Biochemist: The target is the glycine cleavage system H protein from Ectocarpus: MASVAVARFSGALRSGAAVRTMRAFTGPSPSLARTGWLAAGAGNKRCMSTVYAESHEYLTVEGDTAKVGITAFAAKALGDVVFVDLPEVGDELEAGDSFGSVESVKAASDVYSPASGEVLEVNEALTESPGILNEDPMGKGWFIKIKMTEPAPDTLMDPAAYETHCEDSA

The starting design is a 63-residue minibinder: PESYREIRREIIEEEMREFFEVMRPVYIELKKRARETGDRSLKKRYVREAREVGAYFRYLANL

Predicted structure:
């Protein structure tokens, strides 16, 4: 075995389990929706959906928060990315607002928010290493996370419509 | 045999890469200071200066 992919991990059980104990002494509850104290949390995955703007931003919605970035199509069209400008946490955005920019050796582009919301997080790793955008735009290359203040605009495209949009643009 | 436009473009691209390699840490520091200061006036100044780093070559491209 020549490959040395040694991922050594130890001490997995250091955590003093935060044991939550609650008592209800008012008598047993006869009809429990024993809603799986575990299963309800673990099995009830929030619906994550991704919609797209014509300007090639994506919005991945989970509950009332969303992740914003640019698509692989846009990153490929930009080429080698050298700089990314992001907003401040706490900034309020309206759908269609420019919140930042991307500079590449080929082009520069403003980046627009697909939805209205307040900036909760900015991806500082992206500002430190803009090349992440070329490597993994839909994953590690996210731009901001927002708390949505309005539903996503109905003008945004689902994945199938966006695929067609890219084909028509090519 | 490249035109003078092609050579100029290549020079500008190299300058862009070098500029942003030098200025990216400056941008990051300005954003950090903006985040950490409690002075609204100073925060606004840091944010503006950080944004100007990104705008530098856009301005020059018009010359």
């Amino acid at each position: 075995m020549a490959s040395v992919a040694v991922a050594r991990f130890s001490g997995a059980l250091r955590s003093g389990a935060a044991v939550r104990t609650m008592r209800a002494f008012t008598g047993p509850s006869p009809s429990l929706a024993r809603t799986g104290w575990l299963a309800a949390g673990a099995g009830n995955k929030r619906c994550m959906s991704t919609v797209y703007a014509e300007s090639h931003e994506y919005l991945t919605v989970e509950g009332d928060t969303a992740k914003v970035g640019i698509t692989a199509f846009a990153a490929k069209a930009l080429g080698d990315v050298v700089f990314v400008d992001l907003p401040e946490v706490g900034d309020e955005l309206e759908a269609g607002d420019s919140f930042g920019s991307v500079e590449s050796v080929k082009a520069a582009s403003d980046v627009y928010s697909p939805a209205s919301g307040e900036v909760l997080e900015v991806n500082e790793a992206l500002t430190e290493s803009p090349g992440i955008l070329n490597e993994d735009p839909m994953g590690k290359g996210w731009f901001i996370k927002i708390k949505m203040t309005e539903p996503a605009p109905d003008t945004l495209m689902d994945p199938a419509a966006y695929e067609t949009h890219c084909e028509d643009s090519a | 045999p490249e035109s003078y436009r092609e050579i100029r473009r290549e020079i500008i691209e190299e300058e862009m890469r070098e500029f942003f390699e030098v200025m990216r840490p400056v941008y990051i520091e300005l954003k950090k200071r903006a985040r950490e200061t409690g002075d609204r006036s100073l925060k606004k100044r840091y944010v503006r200066e950080a944004r100007e780093v990104g705008a530098y070559f856009r301005y020059l491209a018009n010359l």

Where does it sit?

Structural biologist: Its two helices lie across the target's V82 and F83, surrounded by acidic residues, including D80, D85, E88, E103, D110 and E124, and bordered by the V105–A107 loop. Residues numbered 80 and above are always the target's, and edits are always to the binder. All these structures and binding outcomes come from computation, not measurement.

Biochemist: The starting design is our first incumbent, the best so far. Its K31, on helix 1, forms a salt bridge with target E88 and a hydrogen bond to the L86 backbone. If we introduce K31R, should we expect improvement?

Structural biologist: No, expect a decline. Arginine keeps those bonds and also reaches E124 and the P87 backbone, but the pose shifts. The new contacts don't explain the loss.

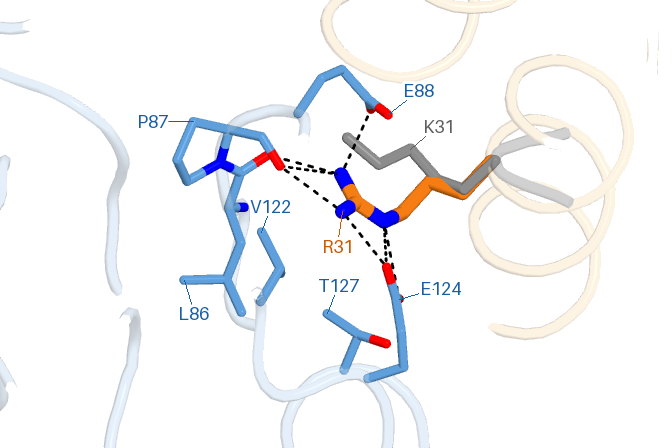
K31R near target L86, P87, E88 and E124, with the old side chain gray, the new one orange and target residues blue. In every panel, a dashed line is a polar contact in that particular model; only those that persist from model to model count as bonds in the text.

Biochemist: Next come R24H, I28Y and R58E. R24 bonds to the V82 backbone, I28 rests against E128, and R58, on helix 2, pairs with E103 and D110. Would I regret ordering this?

Structural biologist: Probably; predicted binding is far worse, with no reliable pose. Glutamate facing two carboxylates suggests repulsion, though any of the edits could contribute.

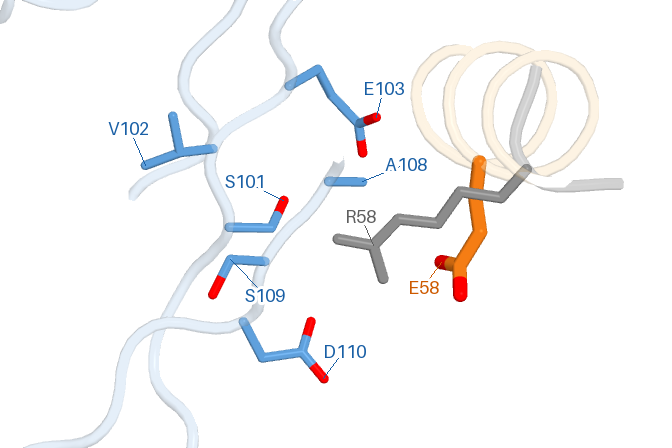
R58E laid onto the earlier pose, near target E103, A108 and D110.

Biochemist: F20 lies against V82, F83 and E103, R24 reaches V82, E128 and P130, and V47 touches E88. Give me the expected outcome of F20M, R24Y and V47A.

Structural biologist: Likely severely impaired, again without a trustworthy placement. Losing the ring over the hydrophobic patch and a positive charge near E128 could both hurt, but this trial can't separate the edits.

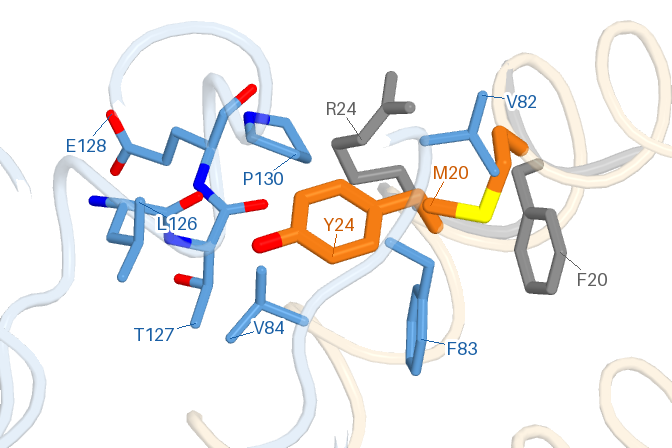
R24Y and F20M laid onto the earlier pose, near target V82, F83, E128 and P130.

Biochemist: K44, on helix 2, has no lasting contact with the target. Would K44R disrupt binding?

Structural biologist: No, predicted binding looks undisturbed. Arginine keeps the charge and doesn't engage the target either. The incumbent stays.

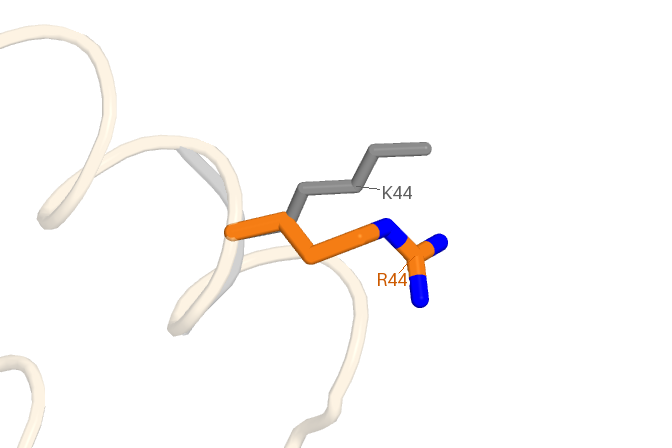
K44R, with no target residue close enough to draw.

Biochemist: Y27 lies against F83, D85 and T127, bonding to D85 and the L86 backbone. K31 pairs with E88, and R58 with E103 and D110. What's the likely effect of Y27E, K31D and R58Q?

Structural biologist: Likely a large loss. In a shifted pose, E27 retains only F83, D31 sits near the like-charged E88 and E124, and Q58 trades its salt bridges for backbone bonds to S104 and A107. Together they make the binder much more negative, which probably suits this acidic surface poorly.

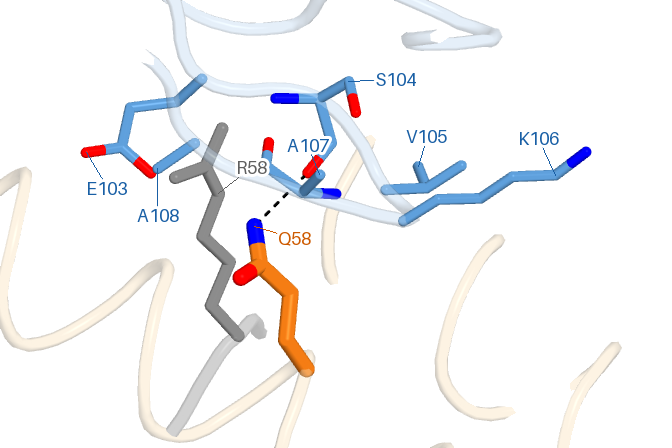
R58Q beside target E103 and the S104–A108 stretch.

Biochemist: R24 bonds to the V82 backbone, Y27 spans F83, D85 and T127, and A34 just grazes E88. With R24N, Y27Q and A34N, should we expect a better binder?

Structural biologist: Yes, improvement is expected, and this becomes the incumbent. N24 keeps the V82 bond, Q27 touches F83 and bonds to the V84 backbone, and N34 still only grazes E88. The pose shifts, bringing binder R17 against V82 and R40 into a salt bridge with D91. The new seating may help, but no single edit can take the credit.

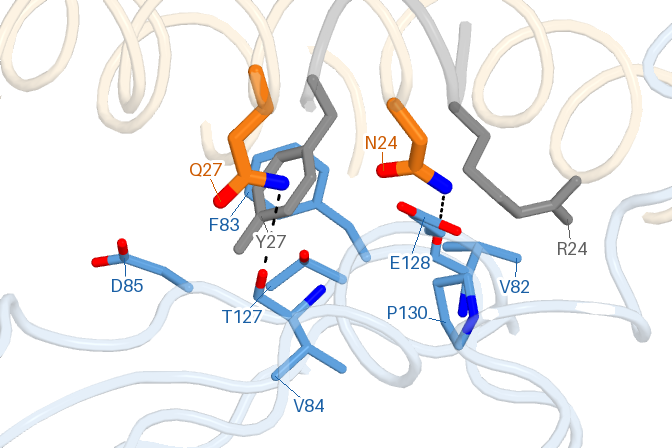
Y27Q and R24N near target V82, F83, V84 and T127.

Biochemist: Now N24 bonds to V82, P25 has no regular target contact, and R58 pairs with E103 while bonding to the S104 and A107 backbone. Are N24R, P25Q and R58I edits I'd regret ordering?

Structural biologist: Probably; modelled binding gets worse. The pose moves, with R24 keeping the V82 bond and Q25 still unengaged. I58 merely rests on K106 and A107. Its side chain can form neither salt bridges nor hydrogen bonds, a plausible cause, though it isn't tested alone.

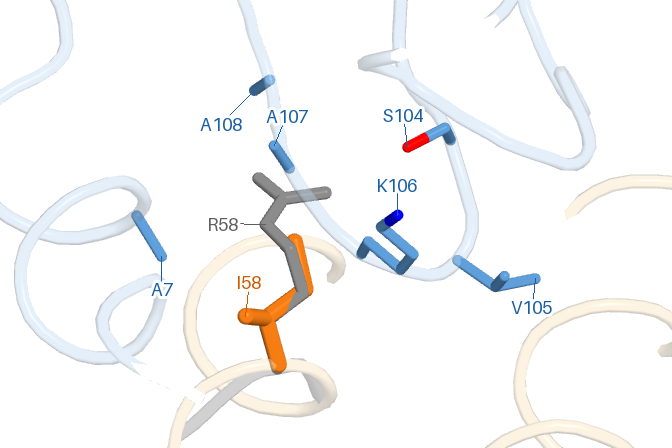
R58I beside target V105, K106, A107 and A108.

Biochemist: A50, on helix 2, sits against F83. How is A50S expected to compare with the incumbent?

Structural biologist: Likely impaired. Serine still meets F83, but the pose shifts and binder Y46 comes against that ring too. A hydroxyl may fit this greasy spot less well than a plain methyl, at least in this design.

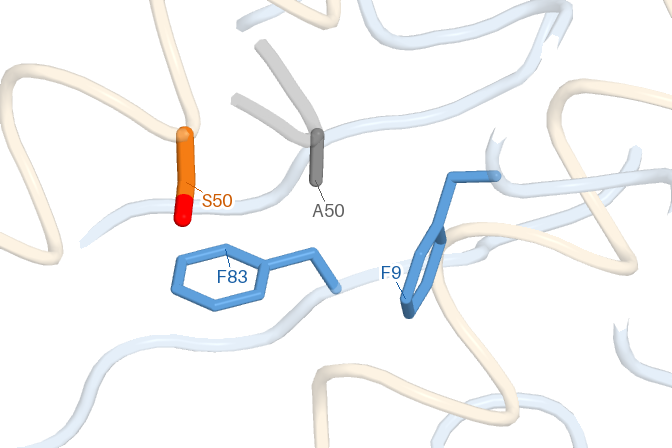
A50S beside target F83.

Biochemist: E13, on helix 1, touches V105. Would E13Q disrupt binding?

Structural biologist: No, it's predicted to enhance binding, so it joins the incumbent. Glutamine still touches V105, in a shifted pose. The contacts don't explain the gain, but shedding a negative charge while keeping the shape may help against an acidic target.

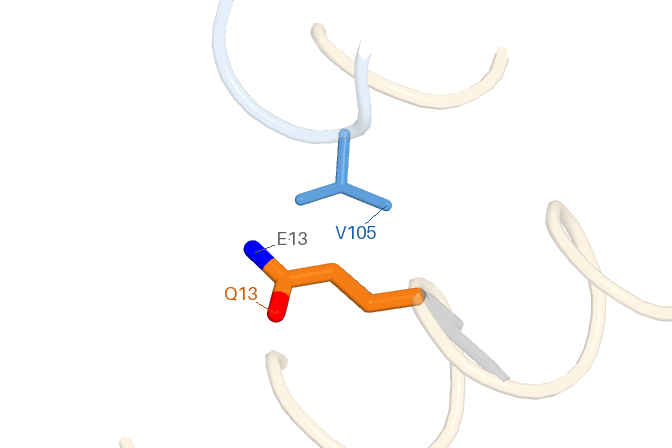
E13Q beside target V105.

Biochemist: F20 covers V82 and F83, K43 pairs with D85 and bonds to the L86 backbone, and A50 meets F83. What's the likely effect of F20A, K43L and A50V?

Structural biologist: Likely a large loss in binding. A20 reaches only V82, L43 gives up the polar bonds and just brushes E88, and V50 stays on F83. Uncovering part of the hydrophobic patch and removing D85's partner are both plausible costs.

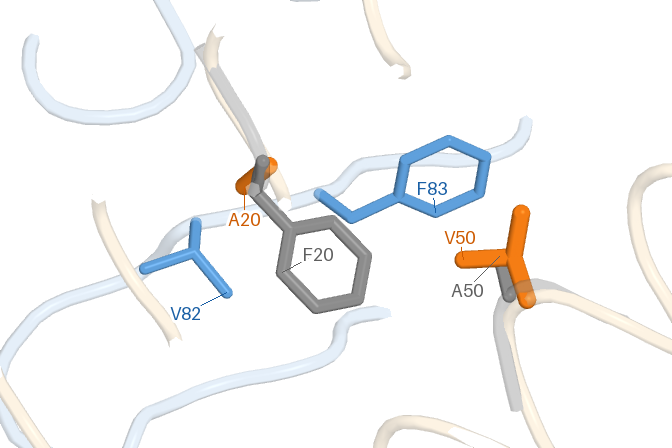
F20A and A50V beside target V82 and F83.

Biochemist: R17 pairs with D80 and touches V82, F20 lies over V82 and F83, and R51 pairs with D110 and touches E103. If we introduce R17Y, F20Y and R51Q, should we expect improvement?

Structural biologist: No, expect a steep decline, with a shifted pose. Y20 keeps the same neighbours, Y17 hydrogen-bonds to D80, and Q51 bonds to S101. The salt bridges to D80 and D110 are gone, and neutral hydrogen bonds may be poor substitutes here.

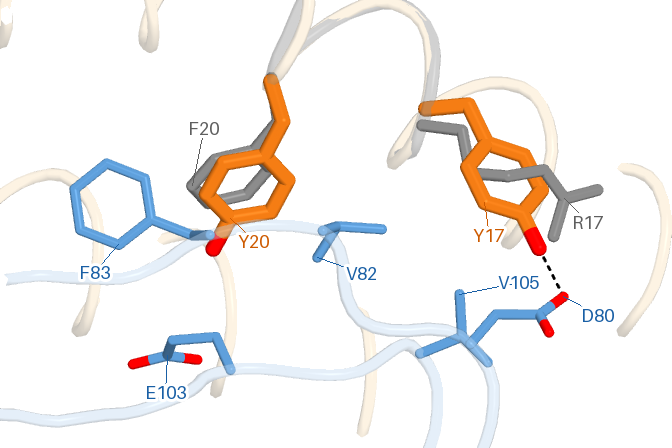
R17Y and F20Y near target D80, V82, F83 and V105.

Biochemist: G54, on helix 2, scarcely reaches E103. Would I regret ordering G54L?

Structural biologist: Probably; predicted binding gets worse. Leucine fills in against F83 and E103, but binder R51 loses its packing against E103. The added bulk may crowd a neighbour and put a greasy group beside a carboxylate.

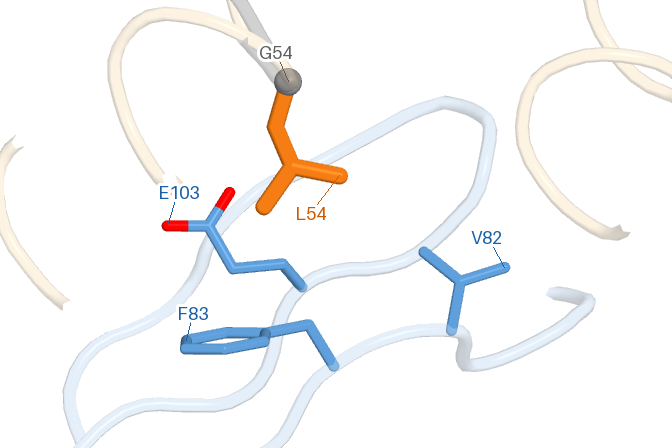
G54L near target V82, F83 and E103.

Biochemist: V47 now rests against F83 and D85. Give me the expected outcome of V47I against the incumbent.

Structural biologist: Likely impaired. Isoleucine touches the same residues, but farther along helix 2, R51 stops packing against E103 and R58 loses its A107 backbone bond. Even one extra carbon may disturb how that helix sits.

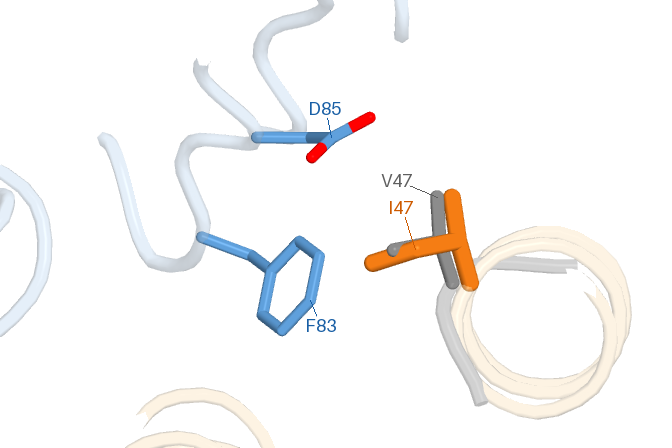
V47I beside target F83 and D85.

Biochemist: R51 lies along E103 and forms a salt bridge with D110. Would R51M disrupt binding?

Structural biologist: Yes, badly, in the prediction. Methionine still lies along E103 but can't pair with D110, and binder R58 loses its A107 bond. Since this edit comes alone, it suggests that a long side chain isn't enough and the charged tip matters. That also fits the decline in the trial containing R51Q.

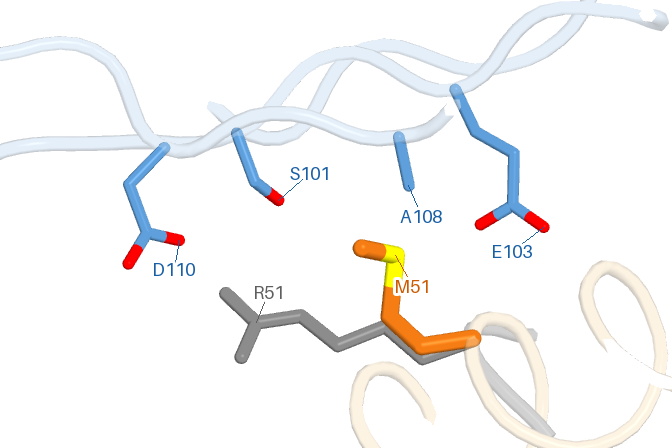
R51M near target S101, E103, A108 and D110.

Biochemist: N24 bonds to the V82 backbone and touches P130. What's the likely effect of N24Y?

Structural biologist: Likely a large loss. Tyrosine rests on E128 and P130 without the backbone bond. Farther along helix 1, K31 loses its bond to P87, and R35 its salt bridges to E88 and E124. A rigid ring may be awkward here, which fits the earlier variants carrying histidine or tyrosine at this position.

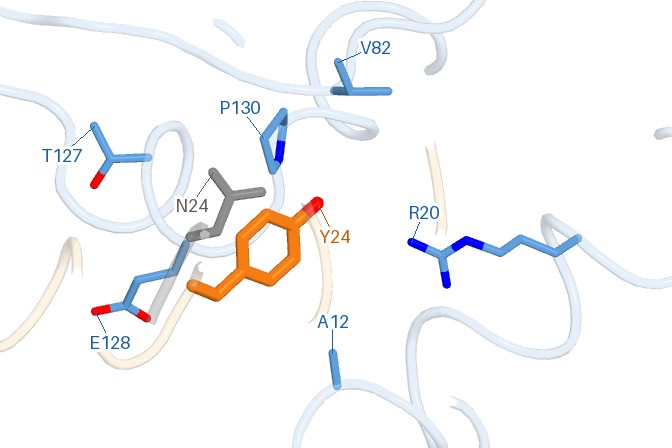
N24Y near target V82, T127, E128 and P130.

Biochemist: Q27 touches F83 and bonds to the V84 backbone. If we introduce Q27Y, restoring the starting residue, should we expect improvement?

Structural biologist: Yes, improvement is expected, and we have a new incumbent. Tyrosine again lies against F83, D85 and T127, bonding to D85 and the L86 backbone, while binder N24 switches its backbone bond from V82 to T127. A ring with a polar tip probably suits this mixed surface. It also suggests that the earlier gain came despite Y27Q.

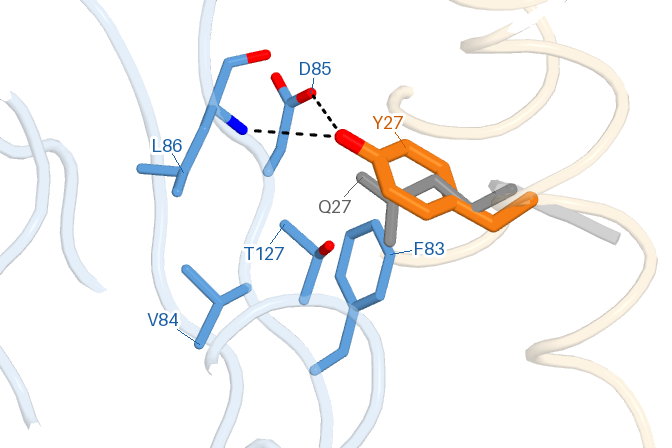
Q27Y near target F83, V84, D85, L86 and T127.

Biochemist: E14 makes no persistent target contact, K43 pairs with D85 and E88 and bonds to the L86 backbone, and A50 meets F83. Would I regret ordering E14Q, K43R and A50S?

Structural biologist: Not really; predicted binding is about unchanged, so the incumbent stays. The pose shifts, Q14 remains unengaged, R43 keeps D85 and L86 but loses E88, and S50 only skims F83 and E103. A50S alone was unfavorable earlier, so either its companions offset it or this background tolerates it.

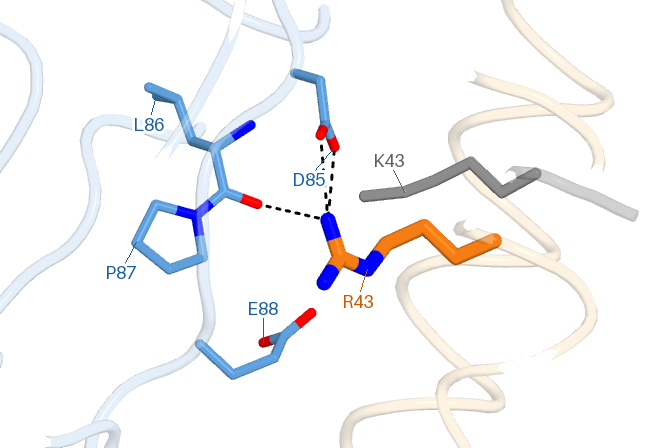
K43R near target D85, L86, P87 and E88.

Biochemist: Which design comes out best overall?

Structural biologist: The one carrying E13Q, R24N and A34N, with tyrosine back at 27. It has a confidently modelled interface and is predicted to bind far better than the start: PESYREIRREIIQEEMREFFEVMNPVYIELKKRNRETGDRSLKKRYVREAREVGAYFRYLANL

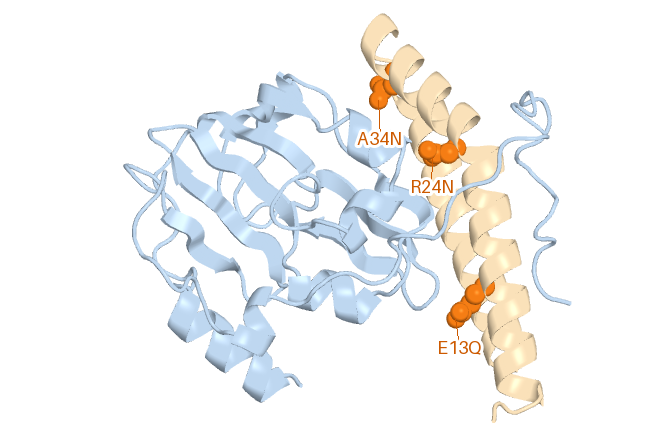
The final complex, target pale blue and binder pale orange, with side chains that differ from the start as orange spheres.

Biochemist: So what does this target want from a binder?

Structural biologist: The predictions favor a close-fitting hydrophobic centre with a positive rim. In the centre, binder F20 covers V82 and F83, while Y27 combines ring packing with hydrogen bonds to D85 and L86. Helix 2 does best with compact residues facing F83 and its surroundings: V47, A50 and G54.

On the rim, R17 meets D80, K31 and R35 meet E88 and E124, R40 meets D91, K43 meets D85 and E88, and R51 meets E103 and D110. R58 pairs with E103 and holds the backbone of the neighbouring loop. The evidence for charge is clearest at 51, and lysine is preferred to arginine at 31; the case for keeping R17, F20, K43 and R58 rests on combined edits. Neutral amides serve at 13, 24 and 34, where asparagine ends up bonding to E88, though only Q13's benefit is isolated.

The predictions argue against acidic residues facing the target's carboxylates, stripping positive charge from the rim, a ring at 24, and extra bulk at 47 or 54.